The starting design is an 85-residue helical minibinder, and its target is a DUF3887 domain-containing protein from Prevotellaceae. All structures and outcomes described here are computed predictions of the interface, not measurements.

Target sequence: MHMLNTLAIGACVAFATMTAFSSCGDSHTAKSYAKEFMEGQMARADVDYITWSPLDSTKHLTDSALQVMRATAKKTRLVKPGTTYQAPTAKLNFISLRYAIDKDTLMATFYLDDKLTGIVGVKANPVVKP

Starting design: SNKEKLIKILKKYLKFLKENKIKILSSDRELIAKVVDFGFEIEPHVLKLSPKYNELFLKEYGTVESVDEAIKFVEKVIKELEKEL

In silico complex, binder last:
């Protein structure tokens, strides 16, 4: 009984691992670009990386919306003034990160090109103030 | 449907904002973390909507500076989504 339950759990994990391995490869690549962008272009230091969303994709983010996102990131100083971005593709991958600096919990969503070669844009949840 | 799911999440968020407005004003860490959690839950549904809603969230929600502004925005979006059901 105990061994059968262990084997059944192991089989489920192996199947999920094979499926997740395909996703984990892309997800790992996306996280690596996002961390590099976080520490470089966003100049975040001493980041506590808490939770990543699954990697997902959309075709619904237009070039116009992306330009708004890039302008907002600059205006709100989410990124450095001279930040450069990867060129967009029609399909964009995205992944969200919950992180902390000191005691402040924050979120950012990173957008990547279809082939996961760089960061196309970033947005943060707004700070809700009194 | 995606719209129906998003409406449910937005209504939960709206209730949360209204009930906790005063404590959010005092920068309660746990409540701010919940604002972030709602953002995590909302994001994928918005990205599956038409470009209109993506731009609306970027332009209006991205520049919200108060709990009252967040409440007004969420009420507006719920109303618009419900008209489209």
């Amino acid at each position: 009984m105990h061994m059968l339950n262990t084997l059944a759990i192991g089989a489920c994990v192996a199947f999920a691992t094979m499926t997740a391995f395909s996703s984990c490869g892309d997800s790992h690549t996306a996280k690596s670009y996002a961390k590099e962008f976080m520490e470089g272009q966003m100049a975040r230091a001493d980041v506590d990386y808490i939770t990543w969303s699954p990697l997902d994709s959309t075709k619904h983010l237009t070039d116009s919306a992306l330009q708004v996102m890039r302008a907002t990131a600059k205006k709100t100083r989410l990124v450095k003034p001279g930040t450069t971005y990867q060129a967009p593709t029609a399909k964009l991958n995205f992944i969200s990160l919950r992180y902390a600096i000191d005691k402040d919990t924050l979120m950012a969503t990173f957008y990547l090109d279809d082939k996961l070669t760089g960061i196309v844009g970033v947005k943060a949840n707004p700070v809700v103030k009194p | 449907s995606n719209k129906e799911k998003l409406i449910k999440i937005l209504k939960k968020y709206l209730k949360f904002l209204k009930e906790n407005k005063i404590k959010i004003l005092s920068s309660d860490r746990e409540l701010i973390a919940k604002v972030v959690d709602f953002g995590f839950e909302i994001e994928p549904h918005v990205l599956k909507l038409s470009p209109k809603y993506n731009e609306l969230f970027l332009k209006e929600y991205g520049t919200v500076e108060s709990v009252d502004e967040a409440i007004k925005f969420v009420e507006k979006v719920i109303k618009e989504l419900e008209k489209e059901l």

The binder's second helix lies across the target's strands. Binder Val36 and Phe40 pack around target Met107, while binder Asp37, Glu43 and Lys48 form salt bridges with target Arg98, Lys123 and Asp56, respectively. The third helix meets a target helix around Ala65. Each variant is compared with its parent, the best design so far, and all mutations are in the binder.

Glu43 hydrogen-bonds to target Thr109 and Tyr111 besides pairing with Lys123, and Pro51, in the third helix, rests on target Thr62. What happens with E43N and P51H?

Result: The variant ranks lower, and no reliable binding pose emerges. Losing the charge and reach of glutamate is a plausible cause, though His51 may contribute.

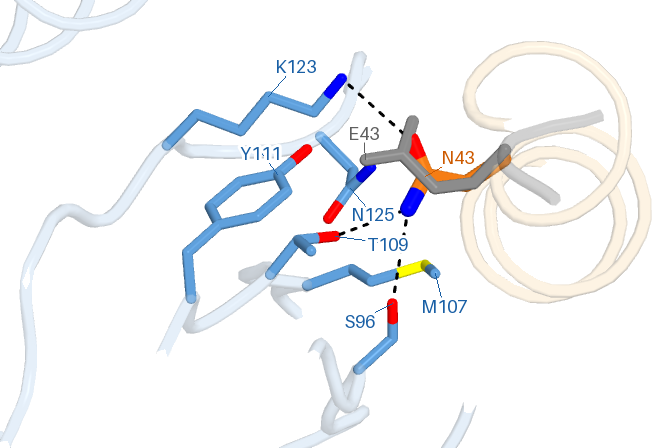
E43N near target Thr109, Tyr111 and Lys123, with the old side chain gray, the new one orange and target residues blue. The close-ups each come from a single predicted structure, whose polar contacts are dashed; the text counts only contacts that most of the models share.

Leu47, in the second helix, packs against target Phe94 and Tyr111, and Leu58, in the third, against target Ala65 and Met69. How do L47A and L58I fare?

Result: This pair ranks far higher and becomes the parent. Ala47 gives up Tyr111 but keeps Phe94 and a backbone hydrogen bond to target Thr58. Ile58 adds target Val68, and binder Glu43 gains a hydrogen bond to target Asn125. Branched isoleucine may fit the target helix better, but neither mutation is tested alone.

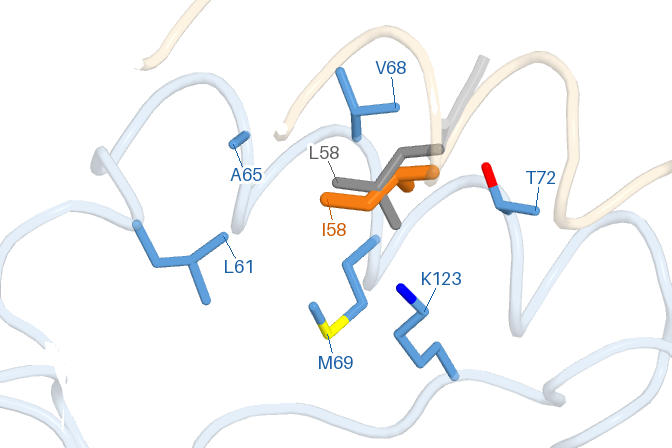
L58I beside target Ala65, Val68 and Met69.

In the first helix, Tyr13 grazes target Val128 and Leu25 packs on target Pro130. What follows from Y13N and L25N?

Result: The design ranks lower. Asn13 has no stable contact, and Asn25 only brushes Pro130. Small polar side chains probably offer less to these nonpolar target residues.

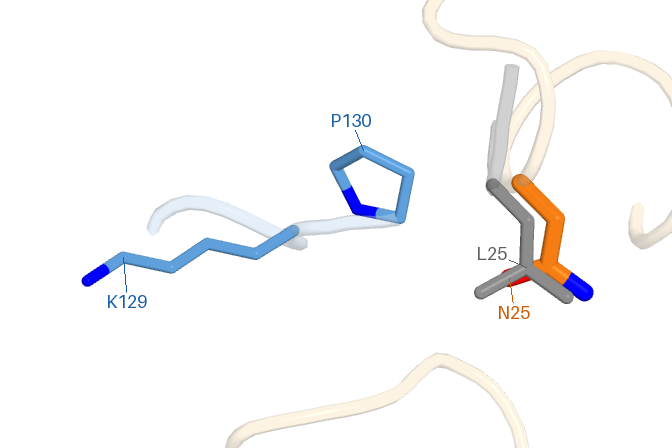
L25N near target Lys129 and Pro130.

Asp37 pairs with target Arg98, while Leu49, also in the second helix, hardly reaches target His60. What do D37F and L49A do?

Result: Together they rank far lower. Phe37 finds no lasting partner, Ala49 remains marginal, and binder Val36 loses target Met107. Replacing an acid beside arginine may be costly, though trimming Leu49 could also disturb the binder's own packing.

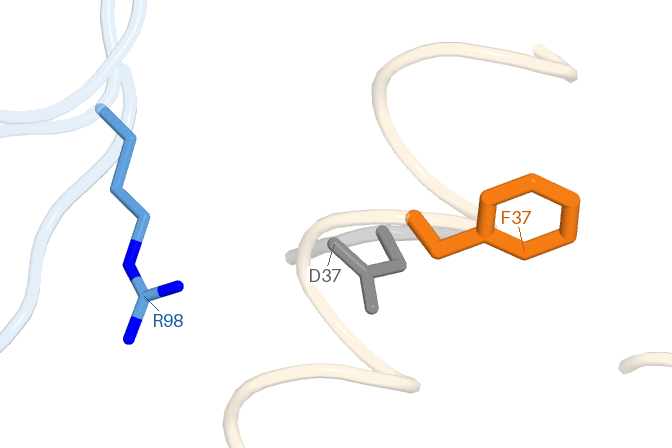
D37F beside target Arg98.

Val36 packs against target Arg98 and Met107, and Glu55, in the third helix, hydrogen-bonds to target Ser64. Where do V36A and E55R place the design?

Result: It ranks far below the parent. Ala36 touches target Thr105 and Leu106 instead, and Arg55 lies against target Ala65 without the hydrogen bond. Poorer filling over the strands, the charge reversal or both may be responsible.

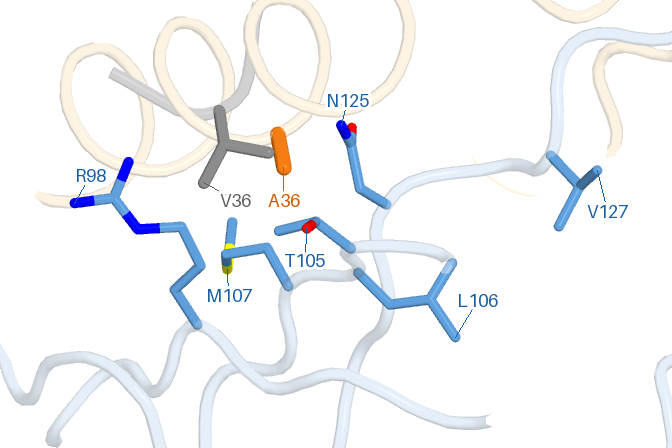
V36A among target Arg98, Thr105, Leu106 and Met107.

Val35, in the second helix, skims the target loop from Pro126 to Val128, and Ala70, in the fourth, skims that same Val128. What comes of V35Y and A70L?

Result: The variant ranks lower. Tyr35 packs on Pro126 and hydrogen-bonds to its backbone, while Leu70 stays peripheral. Binder Ala33 and Glu43 lose hydrogen bonds to target Arg98 and Asn125, respectively, so the added bulk may shift the fit.

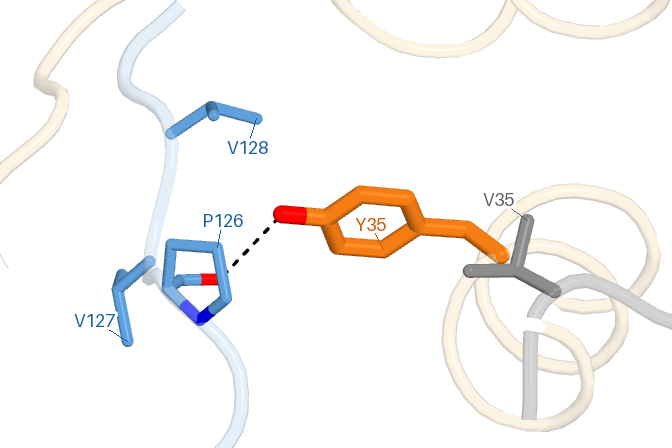
V35Y alongside target Pro126, Val127 and Val128.

Phe40 covers a broad strand surface including target Ser96, Leu97, Arg98 and Met107, and Leu25 meets target Pro130. What is the effect of L25F and F40D?

Result: The pair ranks far lower, with no dependable pose. Aspartate probably cannot replace a ring at this sheltered site, where its charge would lose access to water, although the part played by Phe25 is unknown.

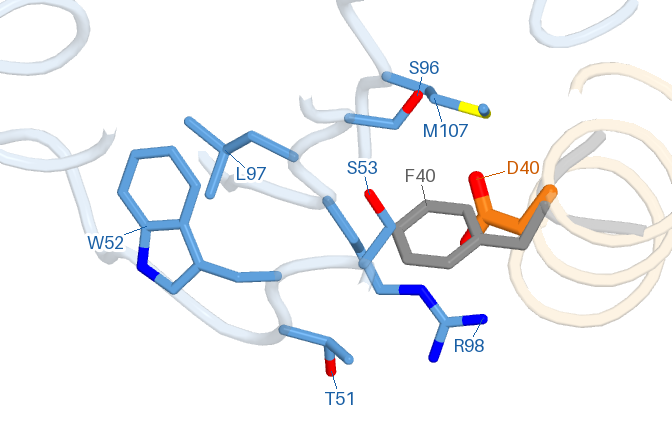
F40D near target Ser96, Arg98 and Met107, with the variant laid onto the parent's pose.

Glu43 pairs with target Lys123 and hydrogen-bonds to target Tyr111 and Asn125, while Glu65, in a loop, lightly touches target Lys129 and Pro130. How do E43R and E65R compare?

Result: They rank far lower. Arg43 keeps the bond to Tyr111 but brings positive charge close to Lys123, and Arg65 makes only glancing contacts. Repulsion in place of a salt bridge is the likeliest explanation.

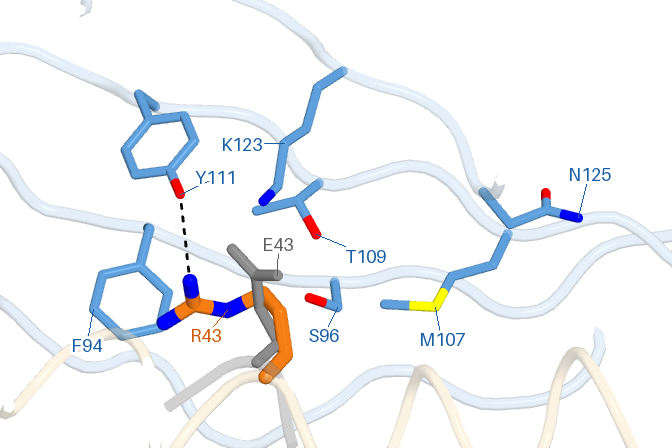
E43R near target Tyr111, Lys123 and Asn125.

Ser27, in a loop, is just within reach of target Pro130, as Val35 is of target Pro126 to Val128. What happens with S27R and V35S?

Result: The ranking is about the same, and the parent stays. Arg27 packs on Pro130, while Ser35 grazes Val128. These edge contacts may matter little, or the effects may cancel.

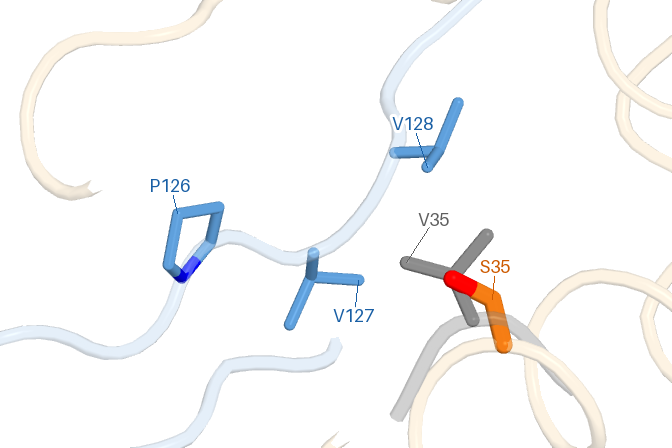
V35S beside target Pro126, Val127 and Val128.

Glu43 sits among target Thr109, Tyr111, Lys123 and Asn125. What does E43F do by itself?

Result: This single mutation ranks far lower. The ring packs on target Met107, Lys123 and Asn125 but makes no salt bridge or hydrogen bond. Nonpolar contact apparently cannot replace that polar network.

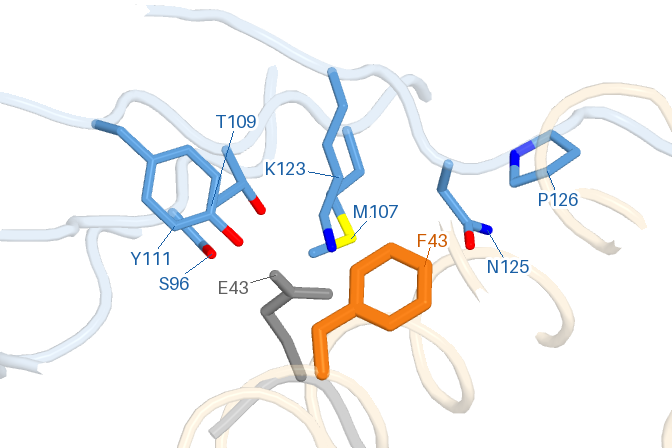
E43F among target Met107, Lys123 and Asn125.

Ala47 touches target Phe94 and bonds through its backbone to target Thr58. How does A47N fare?

Result: The variant ranks higher and becomes the parent. Asn47 retains those contacts and both packs against and hydrogen-bonds to target Tyr111. A compact amide seems well suited to the tyrosine's hydroxyl, and the gain comes even though binder Asp37 loses its salt bridge.

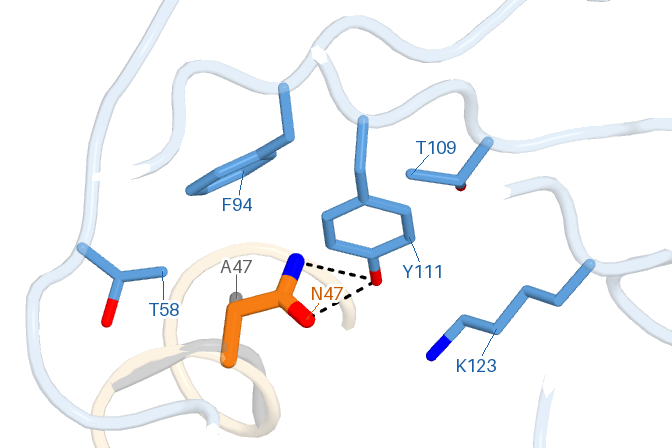
A47N beside target Thr58, Phe94 and Tyr111.

Ser66, in a loop, makes faint contact with target Lys129. What follows from S66T?

Result: The rank is essentially unchanged, so the parent is kept. Thr66 skims target Val128 and Lys129, and binder Glu65 gains a backbone hydrogen bond with that lysine. The extra methyl group probably buries too little to matter.

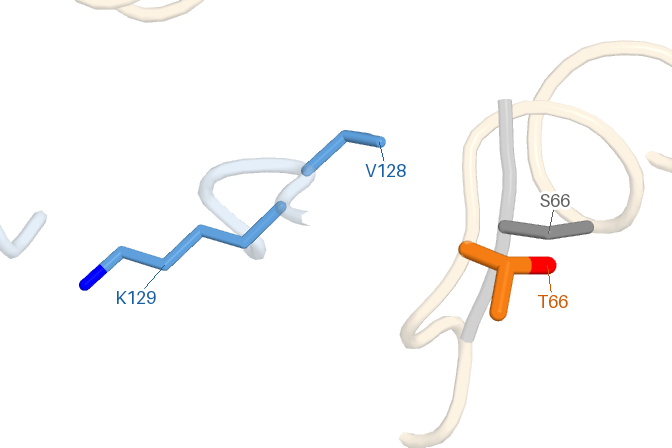
S66T near target Val128 and Lys129.

Phe40 spans the strands from target Thr51 to Met107, and Lys48, at the end of the second helix, pairs with target Asp56. What do F40L and K48M do?

Result: This combination ranks lower. Leu40 keeps target Ser96, Arg98 and Met107 but loses Thr51, Ser53 and Leu97, while uncharged Met48 cannot form the salt bridge. Either loss could account for the decline.

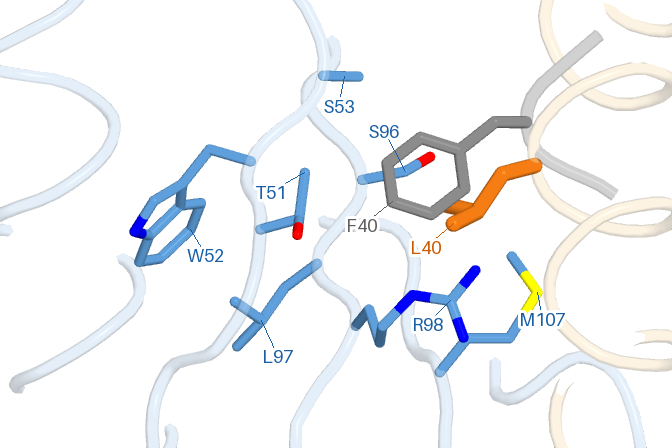
F40L over target Ser53, Ser96, Arg98 and Met107.

Ala33, in the second helix, scarcely touches target Arg98, and Asn47 engages target Thr58, Phe94 and Tyr111. Where do A33G and N47H land?

Result: They rank below the parent. Gly33 makes a backbone hydrogen bond to Arg98 and His47 keeps the asparagine's partners, but binder Lys48 loses its salt bridge. The contacts give no clear explanation, though glycine may also destabilize the helix.

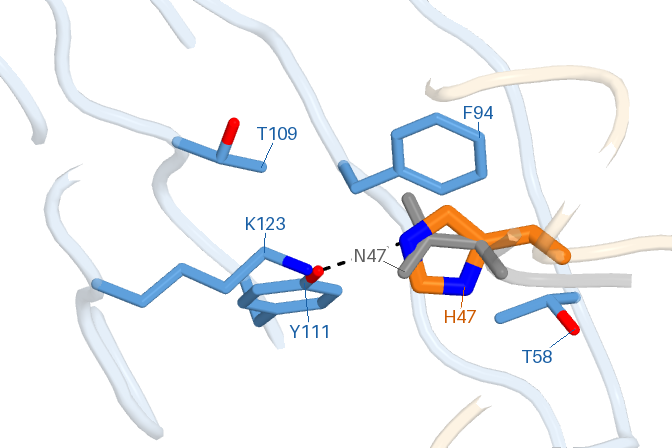
N47H beside target Thr58, Phe94 and Tyr111.

Phe40 lies across the target's strands, and Pro44, one helical turn along, packs on target Phe94. What comes of F40W and P44I?

Result: The design ranks far lower. Trp40 reaches target Trp52 but leaves Leu97 and Arg98, and Ile44 holds no consistent contact. The larger ring may fit poorly, or removing proline may reshape the helix.

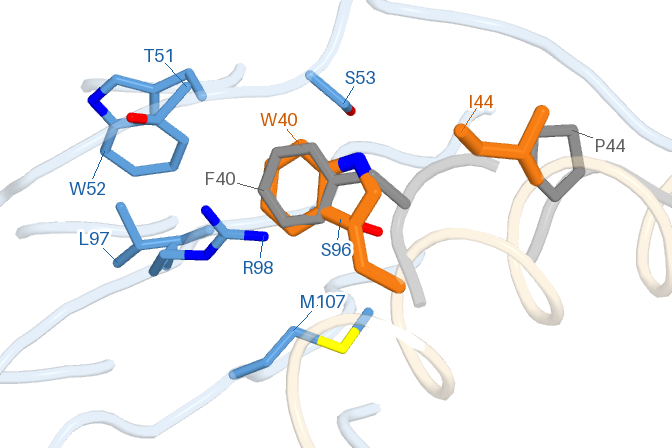
F40W and P44I, with target Trp52, Leu97, Arg98 and Met107.

Pro51 rests on target Thr62, and Gly62, also in the third helix, barely meets target Pro126. How do P51D and G62Q fare?

Result: The pair ranks higher and is carried forward. Asp51 keeps Thr62 and hydrogen-bonds to target His60 through both backbone and side chain. Gln62 packs on target Lys123 and bonds to the backbone of target Ala124. Both replace residues that lack polar side chains, so either may supply the gain.

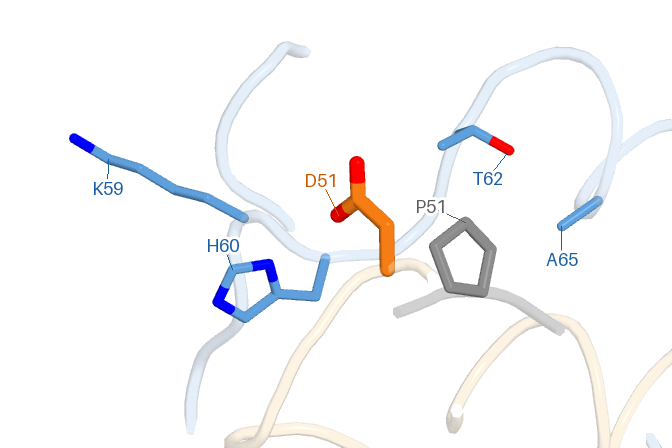
P51D near target His60 and Thr62.

This variant is the best overall, carrying L58I, P51D, G62Q and Asn47, reached by way of alanine. It ranks far higher than the starting design, and its interface is confidently predicted.

Final design: SNKEKLIKILKKYLKFLKENKIKILSSDRELIAKVVDFGFEIEPHVNKLSDKYNELFIKEYQTVESVDEAIKFVEKVIKELEKEL

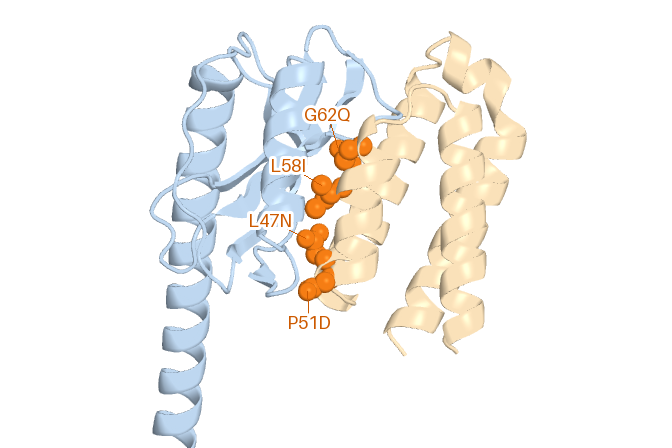
The whole final complex, with the target pale blue, the binder pale orange and side chains that differ from the start as orange spheres.

For this target, the predictions favor nonpolar packing flanked by matched polar groups. Binder Phe40 and Val36 cover the strands around target Met107, and Ile58 fits against target Ala65, Val68 and Met69. The clearest single-mutation evidence supports glutamate at binder position 43, facing target Lys123, and asparagine at 47, facing target Tyr111. Paired mutations support keeping Asp37 near target Arg98 and Lys48 near target Asp56, and adding Asp51 and Gln62 to reach target His60 and Ala124.

The predictions argue against losing the acid at binder position 43, whether to an aromatic or a positive side chain. Less directly, they disfavor shrinking Val36 or replacing Phe40 with a smaller, larger or charged residue. The changes tried at binder loop positions 27 and 66 offer little predicted gain.